The target is the twitching motility protein PilT from Eubacteriaceae.

Target sequence: MVKIISGPKGSGKTKKIINIANSKINETMGEVVFINDREKYREKLNRAIRYVNADEFRISSSDILFGFLNGLIAENYDIDTIYIDNLLRICRVDNVDEINEFLSGLNNIENKYNTKFVLSVTSEKEEMVELQNAYAE

Starting binder: GEELQRRLEELLAEAEREFERAKEEIKRAGITDPKEIKKELIKVQRKIADKVDAALLEFGVVSPKVVERIKRAYRKRLKPLLKAALEELLQ

Predicted starting complex, target first:
């Protein structure tokens, strides 16, 4: 079930998603992946978590990110949860409306491989609740 | 170095013993719920991971990417032991 952590810039989303990932690695037998486009947060994550700097792999769109995620899963079917911080910045889009097909693709991955996704999205829009409900189901 | 490698192999042997102990304790306690069995086996994984952390610190291994590689490799080595224990207890 895809989960979205949303809020305005500076609302503590990165700290929150890091804390959740650090808790998860101690609650699962599976692998945990954390994706961000910054190197500076690597030291904040438990070292058993696979930290991915999206810039290192030239991830610059939702289509590229989707292909990257499928590649990760094809290599390792034991991934429990993938955390993606600053999703819109990684995909280089301004609005969540621009990534609806990506989000639907993540649901399909979860259904097929039982890999969960937790996403951090910067948004000042109150309508994020409707988006979360649509993908939480 | 060779001293760190030896220590890490000793921890793997310890992990094998700890998984055997956990299996016996789970059977003795009569725990059959798959969720509770997984929770108990994951405690072994955490315990060993903490000892790997302590060993890396003791030997001065502090580079984040090097630590990540070692811990992930160790987690991969522990996974078959955990899965084998889980499968045995769920039969």
């Amino acid at each position: 079930m895809v989960k979205i952590i949303s809020g305005p810039k500076g609302s503590g989303k990165t700290k929150k998603i890091i804390n959740i990932a650090n808790s998860k690695i101690n609650e699962t037998m599976g692998e945990v992946v954390f994706i961000n486009d910054r190197e500076k947060y690597r030291e904040k994550l438990n070292r058993a978590i696979r930290y991915v700097n999206a810039d290192e792999f030239r991830i610059s769109s939702s289509d590229i990110l989707f292909g990257f995620l499928n590649g990760l899963i094809a290599e390792n079917y034991d991934i429990d949860t993938i955390y993606i911080d600053n999703l819109l910045r990684i995909c280089r889009v301004d609005n969540v409306d621009e990534i609806n097909e990506f989000l639907s693709g993540l649901n399909n991955i979860e259904n097929k491989y039982n890999t969960k996704f937790v996403l951090s999205v910067t948004s000042e829009k109150e309508e994020m609740v409707e988006l979360q409900n649509a993908y939480a189901e | 170095g060779e001293e760190l490698q030896r220590r890490l192999e000793e921890l793997l042997a310890e992990a094998e013993r700890e998984f055997e102990r956990a299996k016996e304790e789970i059977k003795r306690a009569g725990i059959t719920d798959p969720k509770e069995i997984k929770k108990e086996l994951i405690k072994v994984q955490r315990k060993i991971a903490d000892k790997v952390d302590a060993a890396l610190l003791e030997f001065g291994v502090v580079s984040p990417k090097v630590v990540e590689r070692i811990k992930r490799a160790y987690r991969k080595r522990l996974k078959p032991l955990l899965k084998a224990a889980l499968e045995e207890l769920l039969q």

Every structure and outcome here reflects a prediction of the interface rather than a laboratory measurement.

What happens when the starting binder, our first reference, takes Arg46Glu+Arg75Phe? The candidate scores below it. Binder Arg46 rests on target Asn26, while Arg75 touches target Ile25 and hydrogen-bonds to the backbone of Thr28 and Gly30. Phenylalanine cannot make those bonds, which may be one reason the candidate has no reliable placement.

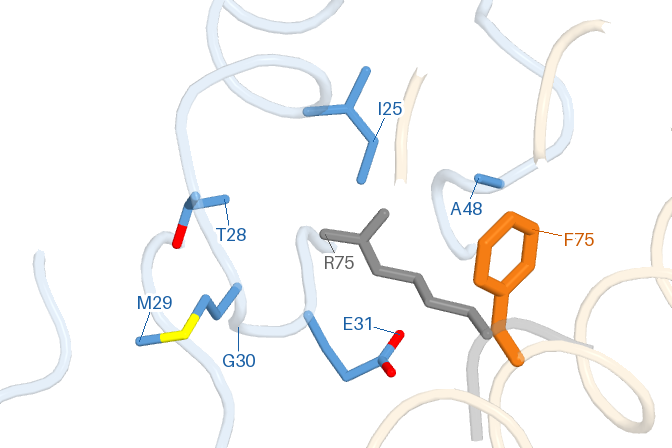
Arg75Phe overlaid on the reference pose near target Ile25, Thr28 and Gly30, with the old side chain gray, the new one orange and target residues blue. Throughout, dashed lines are the polar contacts of just the one model drawn; the description keeps to bonds found in a majority of the models.

How does Pro64Trp fare? It is predicted to be deleterious. The proline, in the binder's third helix, lies against target Arg47. Tryptophan may be too bulky here, though the pose is too uncertain to tell.

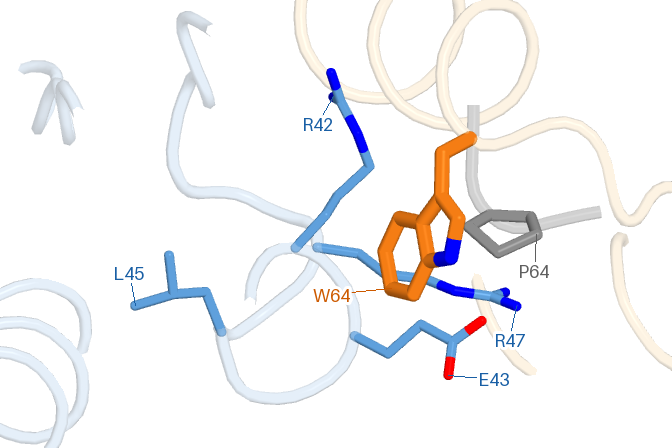
Pro64Trp beside target Arg42, Glu43 and Arg47.

What about Val67Ala+Arg72Gln? This pair scores below the reference and yields no dependable pose. Binder Val67 originally meets target Arg47, and Arg72 meets target Arg50. Glutamine removes a pairing of like charges, but lost packing at either position could outweigh that relief.

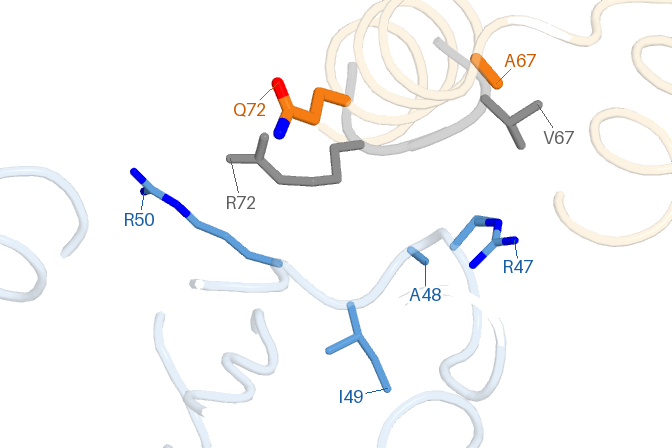
Val67Ala+Arg72Gln overlaid on the reference pose near target Arg47 and Arg50.

Does Gln45Ser, in the second helix, change anything? It is predicted to be deleterious. The glutamine hydrogen-bonds to the backbone of target Thr28. Serine may be too short to reach, although its own contacts cannot be trusted.

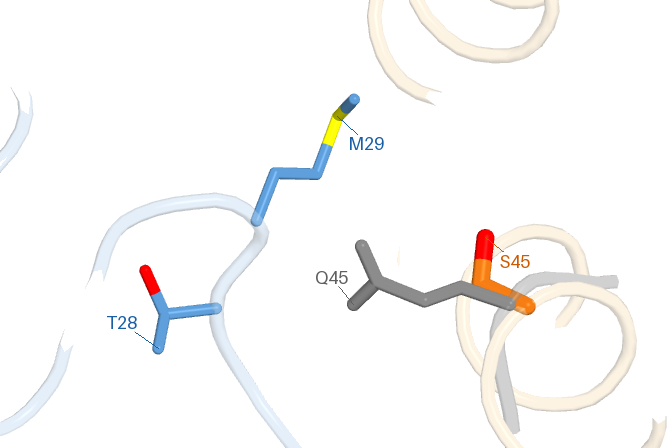
Gln45Ser beside target Thr28 and Met29.

Where does Ile42Gln+Arg46Phe rank? It scores below the reference, with its docking unresolved. Binder Ile42 normally covers target Glu27, Thr28 and Met29, and Arg46 leans on target Asn26. Either a polar amide at 42 or a rigid ring at 46 might fit this surface poorly.

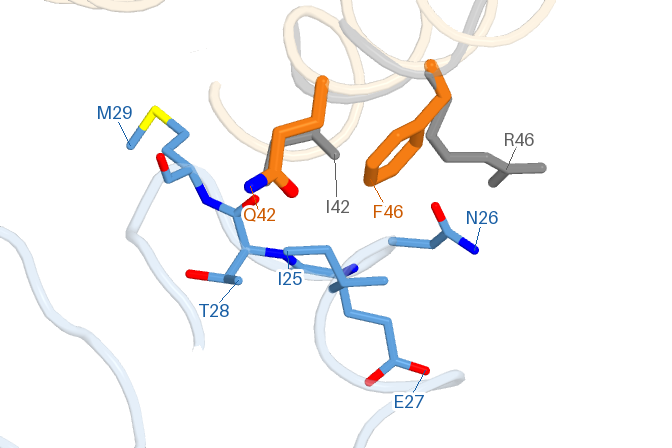
Ile42Gln+Arg46Phe overlaid on the reference pose along target Asn26 to Met29.

What follows from Arg75Lys+Lys79Leu? The pair is predicted to be deleterious, and no convincing pose emerges. Lysine keeps the charge at 75 but lacks arginine's broad array of hydrogen-bond donors, while leucine cannot keep the salt bridge from Lys79 to target Asp78. Either loss could matter.

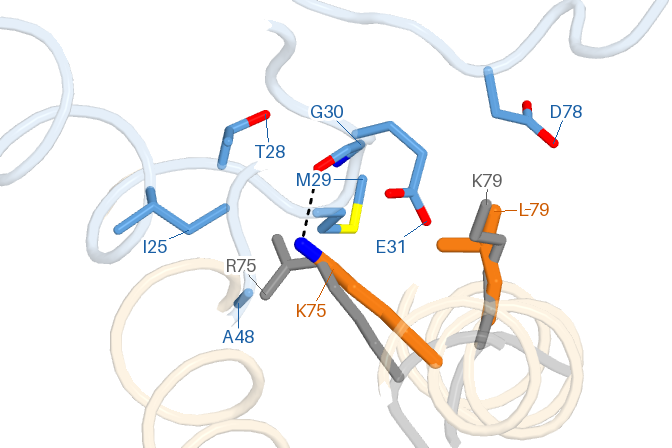
Arg75Lys+Lys79Leu with target Thr28, Gly30 and Asp78.

How does Lys71Val compare? It scores far above the reference and replaces it. The lysine lay against target Arg47, whereas valine touches both Arg47 and Ala48. Binder Asp53 gains a salt bridge to that arginine, and Ile42 and Lys83 reach target Asn26 and Met29, respectively. A compact, uncharged side chain plausibly suits this positive patch better.

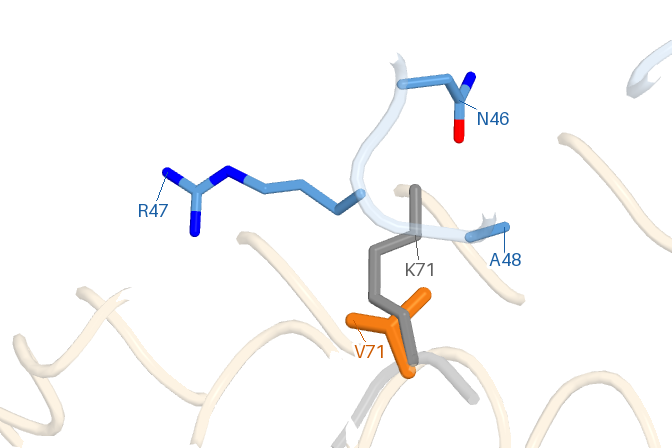
Lys71Val beside target Arg47 and Ala48.

With Val71 in place, what does Arg72Lys+Leu82Phe do? It is predicted to be strongly deleterious. Binder Arg72 had rested on target Ala48 and Arg50, and Leu82 on target Met29, but the candidate cannot be placed with confidence. Charge and hydrophobic character are preserved, so shape may matter at one or both sites.

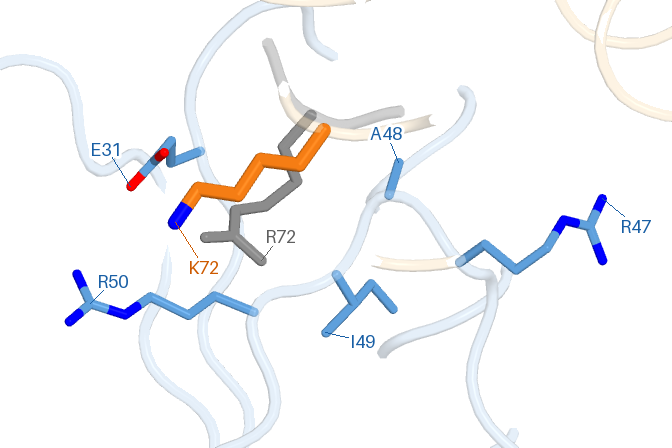
Arg72Lys near target Ala48 and Arg50.

And Lys65Tyr+Arg72Val? This candidate scores far below the reference. Tyrosine trades the lysine's salt bridge with target Glu56 for a hydrogen bond to target Glu39, while valine still touches target Ala48 and Arg50. Binder Glu68 shifts its packing from target Arg42 and Arg47 to Arg50 and Tyr51. The lost bridge or this rearrangement may be costly.

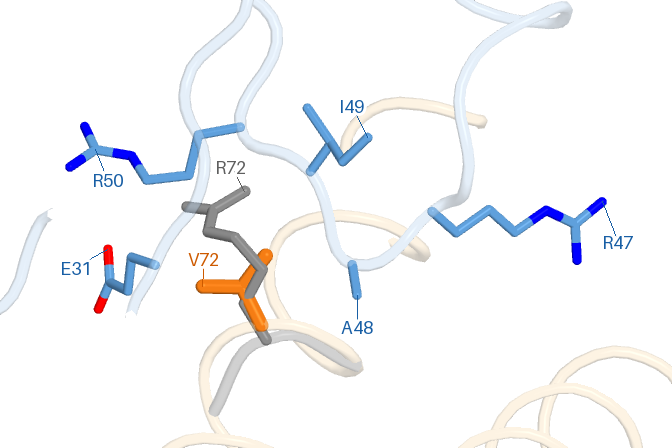
Arg72Val near target Ala48 and Arg50.

What comes of combining Gln45Ser+Val67Ala? The pair is predicted to be deleterious. Gln45 only grazes the target in this reference; serine meets target Met29, and alanine stays on target Arg47. Binder Arg75 gains contact with Met29, but Lys38 and Lys83 lose it and Ile42 leaves target Asn26, suggesting a cost spread across the interface.

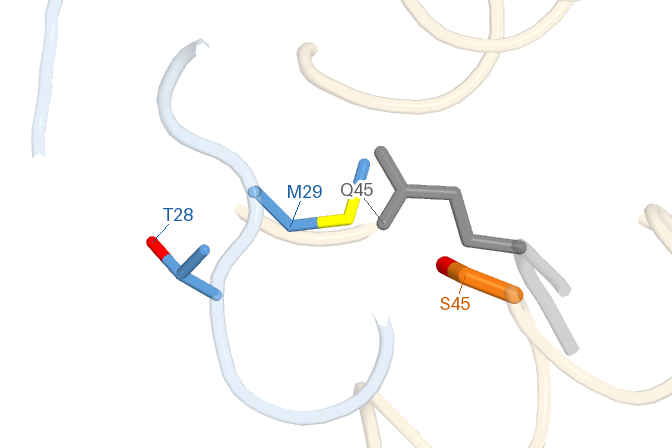
Gln45Ser with target Thr28 and Met29.

How is Gln45Asp received? It scores far below the reference, without a trustworthy pose. The glutamine's faint contact with target Thr28 and Met29 hardly explains so large a drop, though a negative charge near backbone carbonyls might.

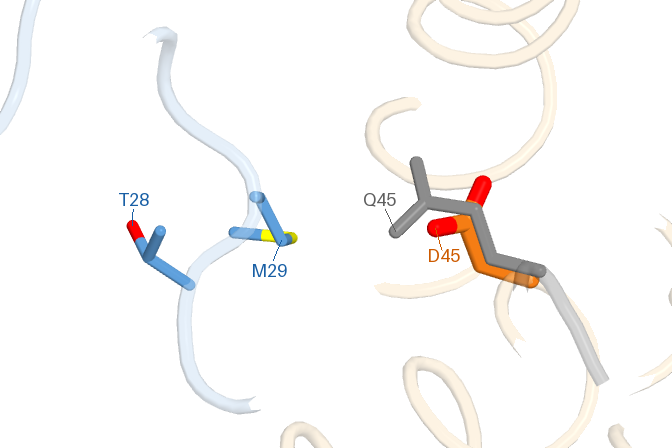
Gln45Asp with target Thr28 and Met29.

What is the effect of Pro64Val+Val71Ile? It is predicted to be deleterious. Val64 settles on target Arg42, which proline only brushed, and Ile71 keeps the valine's partners. Binder Ile42 exchanges target Asn26 for Met29, which binder Lys83 leaves. These contacts offer no clear cause.

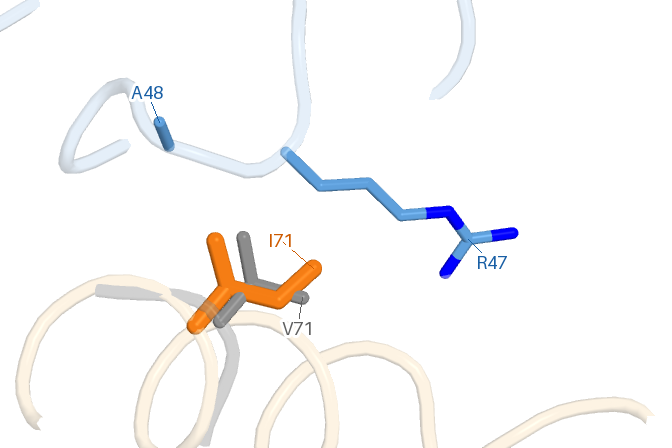
Val71Ile beside target Arg47 and Ala48.

What does Pro64Leu do alone? It is predicted to be neutral, so the reference stands. Leucine extends across target Arg42, Glu43 and Arg47. Meanwhile target Met29 gains binder Ile42 but loses Lys79 and Lys83, so gains and losses may cancel.

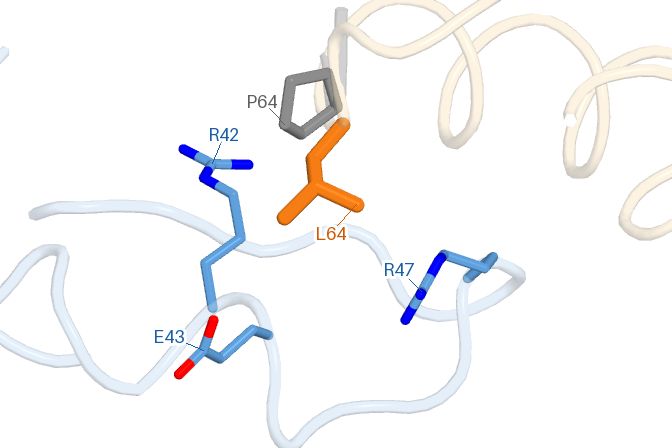
Pro64Leu beside target Arg42, Glu43 and Arg47.

And as part of Pro64Leu+Lys83Leu? The candidate scores above the reference, and both substitutions are carried forward. Leu64 makes the same contacts as before, and Leu83 takes over the lysine's contact with target Met29. Since Pro64Leu alone is neutral, Lys83Leu appears to tip the balance in this pairing, perhaps by giving methionine a more hydrophobic partner.

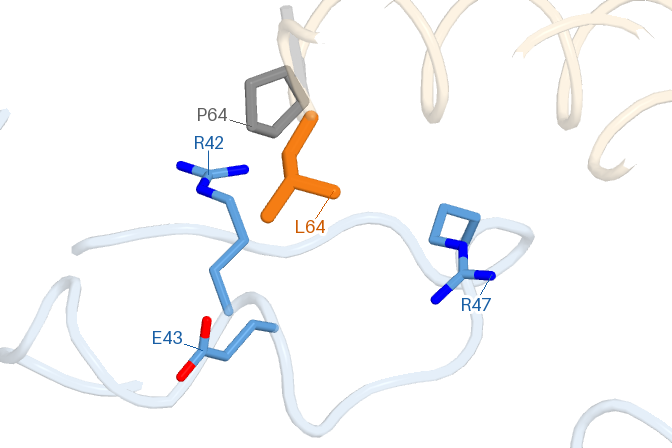
Pro64Leu with target Arg42, Glu43 and Arg47.

Where does Leu64Ser+Arg72Ile land? It scores below the new reference. Serine merely skims target Arg42, giving up leucine's wider coverage. Isoleucine retains target Ala48 and Arg50, and binder Lys76 gains a salt bridge to target Glu31. Lost packing at 64 is a plausible cause, but is not isolated.

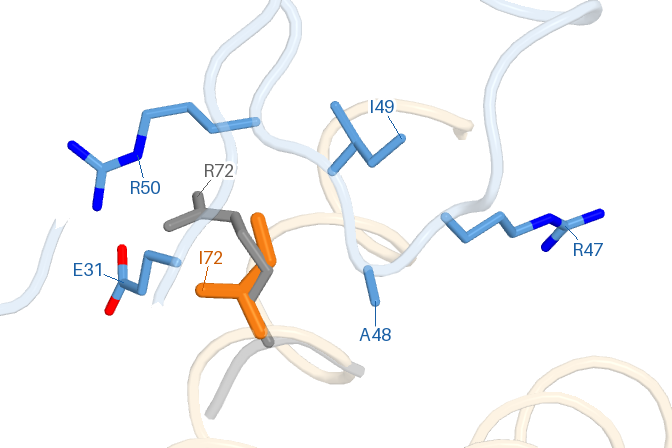
Arg72Ile near target Glu31, Ala48 and Arg50.

What does the charge reversal Glu68Arg bring? It is predicted to be strongly deleterious, leaving the binder's placement uncertain. The glutamate lies against target Arg42 and Arg47 and forms a salt bridge with Arg42. Another arginine there would probably be repelled.

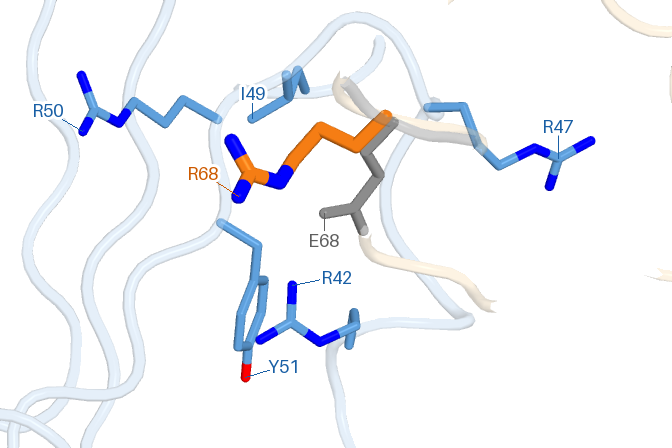
Glu68Arg overlaid on the reference pose near target Arg42 and Arg47.

How about Leu64Pro+Arg72Pro? It scores far below the reference. Position 64 keeps only target Arg42, position 72 keeps only target Ala48, and binder Glu68 loses target Arg47. Proline at 64 was tolerated earlier, so suspicion falls on Pro72, which lacks the backbone hydrogen needed within a helix.

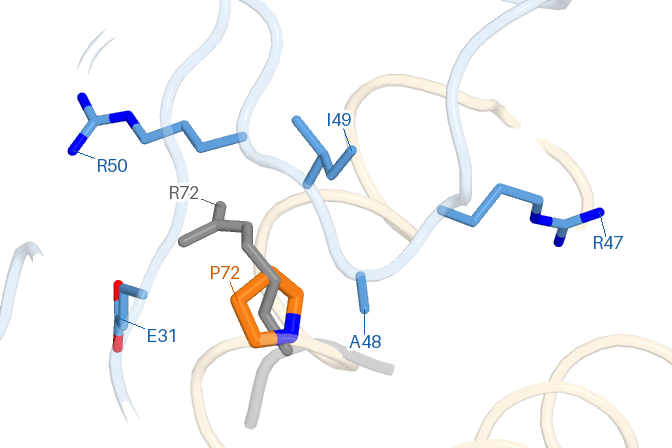
Arg72Pro near target Ala48 and Arg50.

What happens with Ile42Leu+Arg46Asn? The pair is predicted to be beneficial and becomes the reference. Leucine adds target Glu27 to the isoleucine's contacts with Thr28 and Met29. Asparagine still touches target Asn26 and now hydrogen-bonds to its backbone, while binder Gln45 regains its bond to the Thr28 backbone. The second helix seems to fit more closely, though neither substitution can be credited alone.

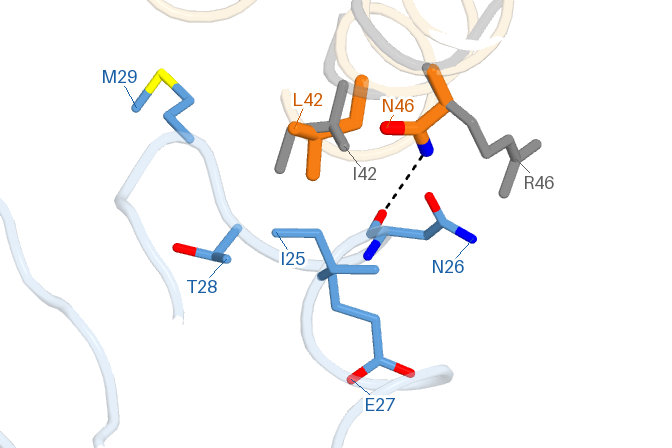
Ile42Leu+Arg46Asn along target Asn26 to Met29.

How does Asn46His+Lys65Leu compare? It scores far below the reference. Histidine hydrogen-bonds to target Asn26, but no longer to its backbone, and binder Gln45 loses its bond to target Thr28. Leucine stays on target Arg42 but cannot form the salt bridge to target Glu56. Any of these polar losses may contribute.

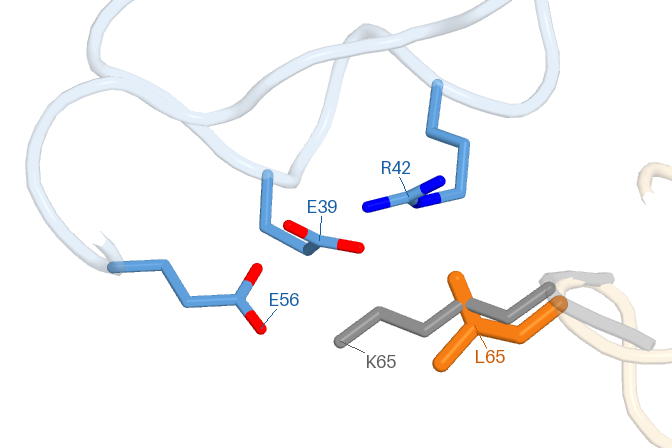
Lys65Leu with target Glu39, Arg42 and Glu56.

The best candidate overall carries Ile42Leu+Arg46Asn+Pro64Leu+Lys71Val+Lys83Leu. It scores far above the starting binder, and its interface is predicted with confidence.

Its sequence: GEELQRRLEELLAEAEREFERAKEEIKRAGITDPKEIKKELLKVQNKIADKVDAALLEFGVVSLKVVERIVRAYRKRLKPLLLAALEELLQ

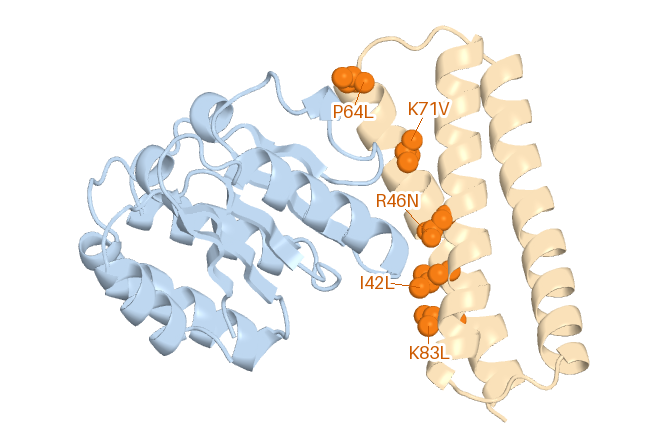
The final complex, with the target pale blue, the binder pale orange and side chains that differ from the start as orange spheres.

Against this target, the predictions favor a binder that serves two patches. Along target Ile25 to Gly30, they favor backbone hydrogen bonds from binder Gln45, Asn46 and Arg75, with leucines at 42, 82 and 83 around target Met29 and Lys79 paired with nearby target Asp78. Around target Arg42 and Arg47, they favor aliphatic side chains at binder positions 64, 67 and especially 71, where valine does best of those tried. Charged partners complete this patch: binder Glu68 for target Arg42, and binder Lys65 for target Glu56.

The predictions disfavor positive charge at binder positions 68 and 71, serine or aspartate at 45, and tryptophan at 64. They also lean toward keeping binder Arg72 despite its closeness to target Arg50, since every candidate that replaces it scores lower, although each carries a second substitution.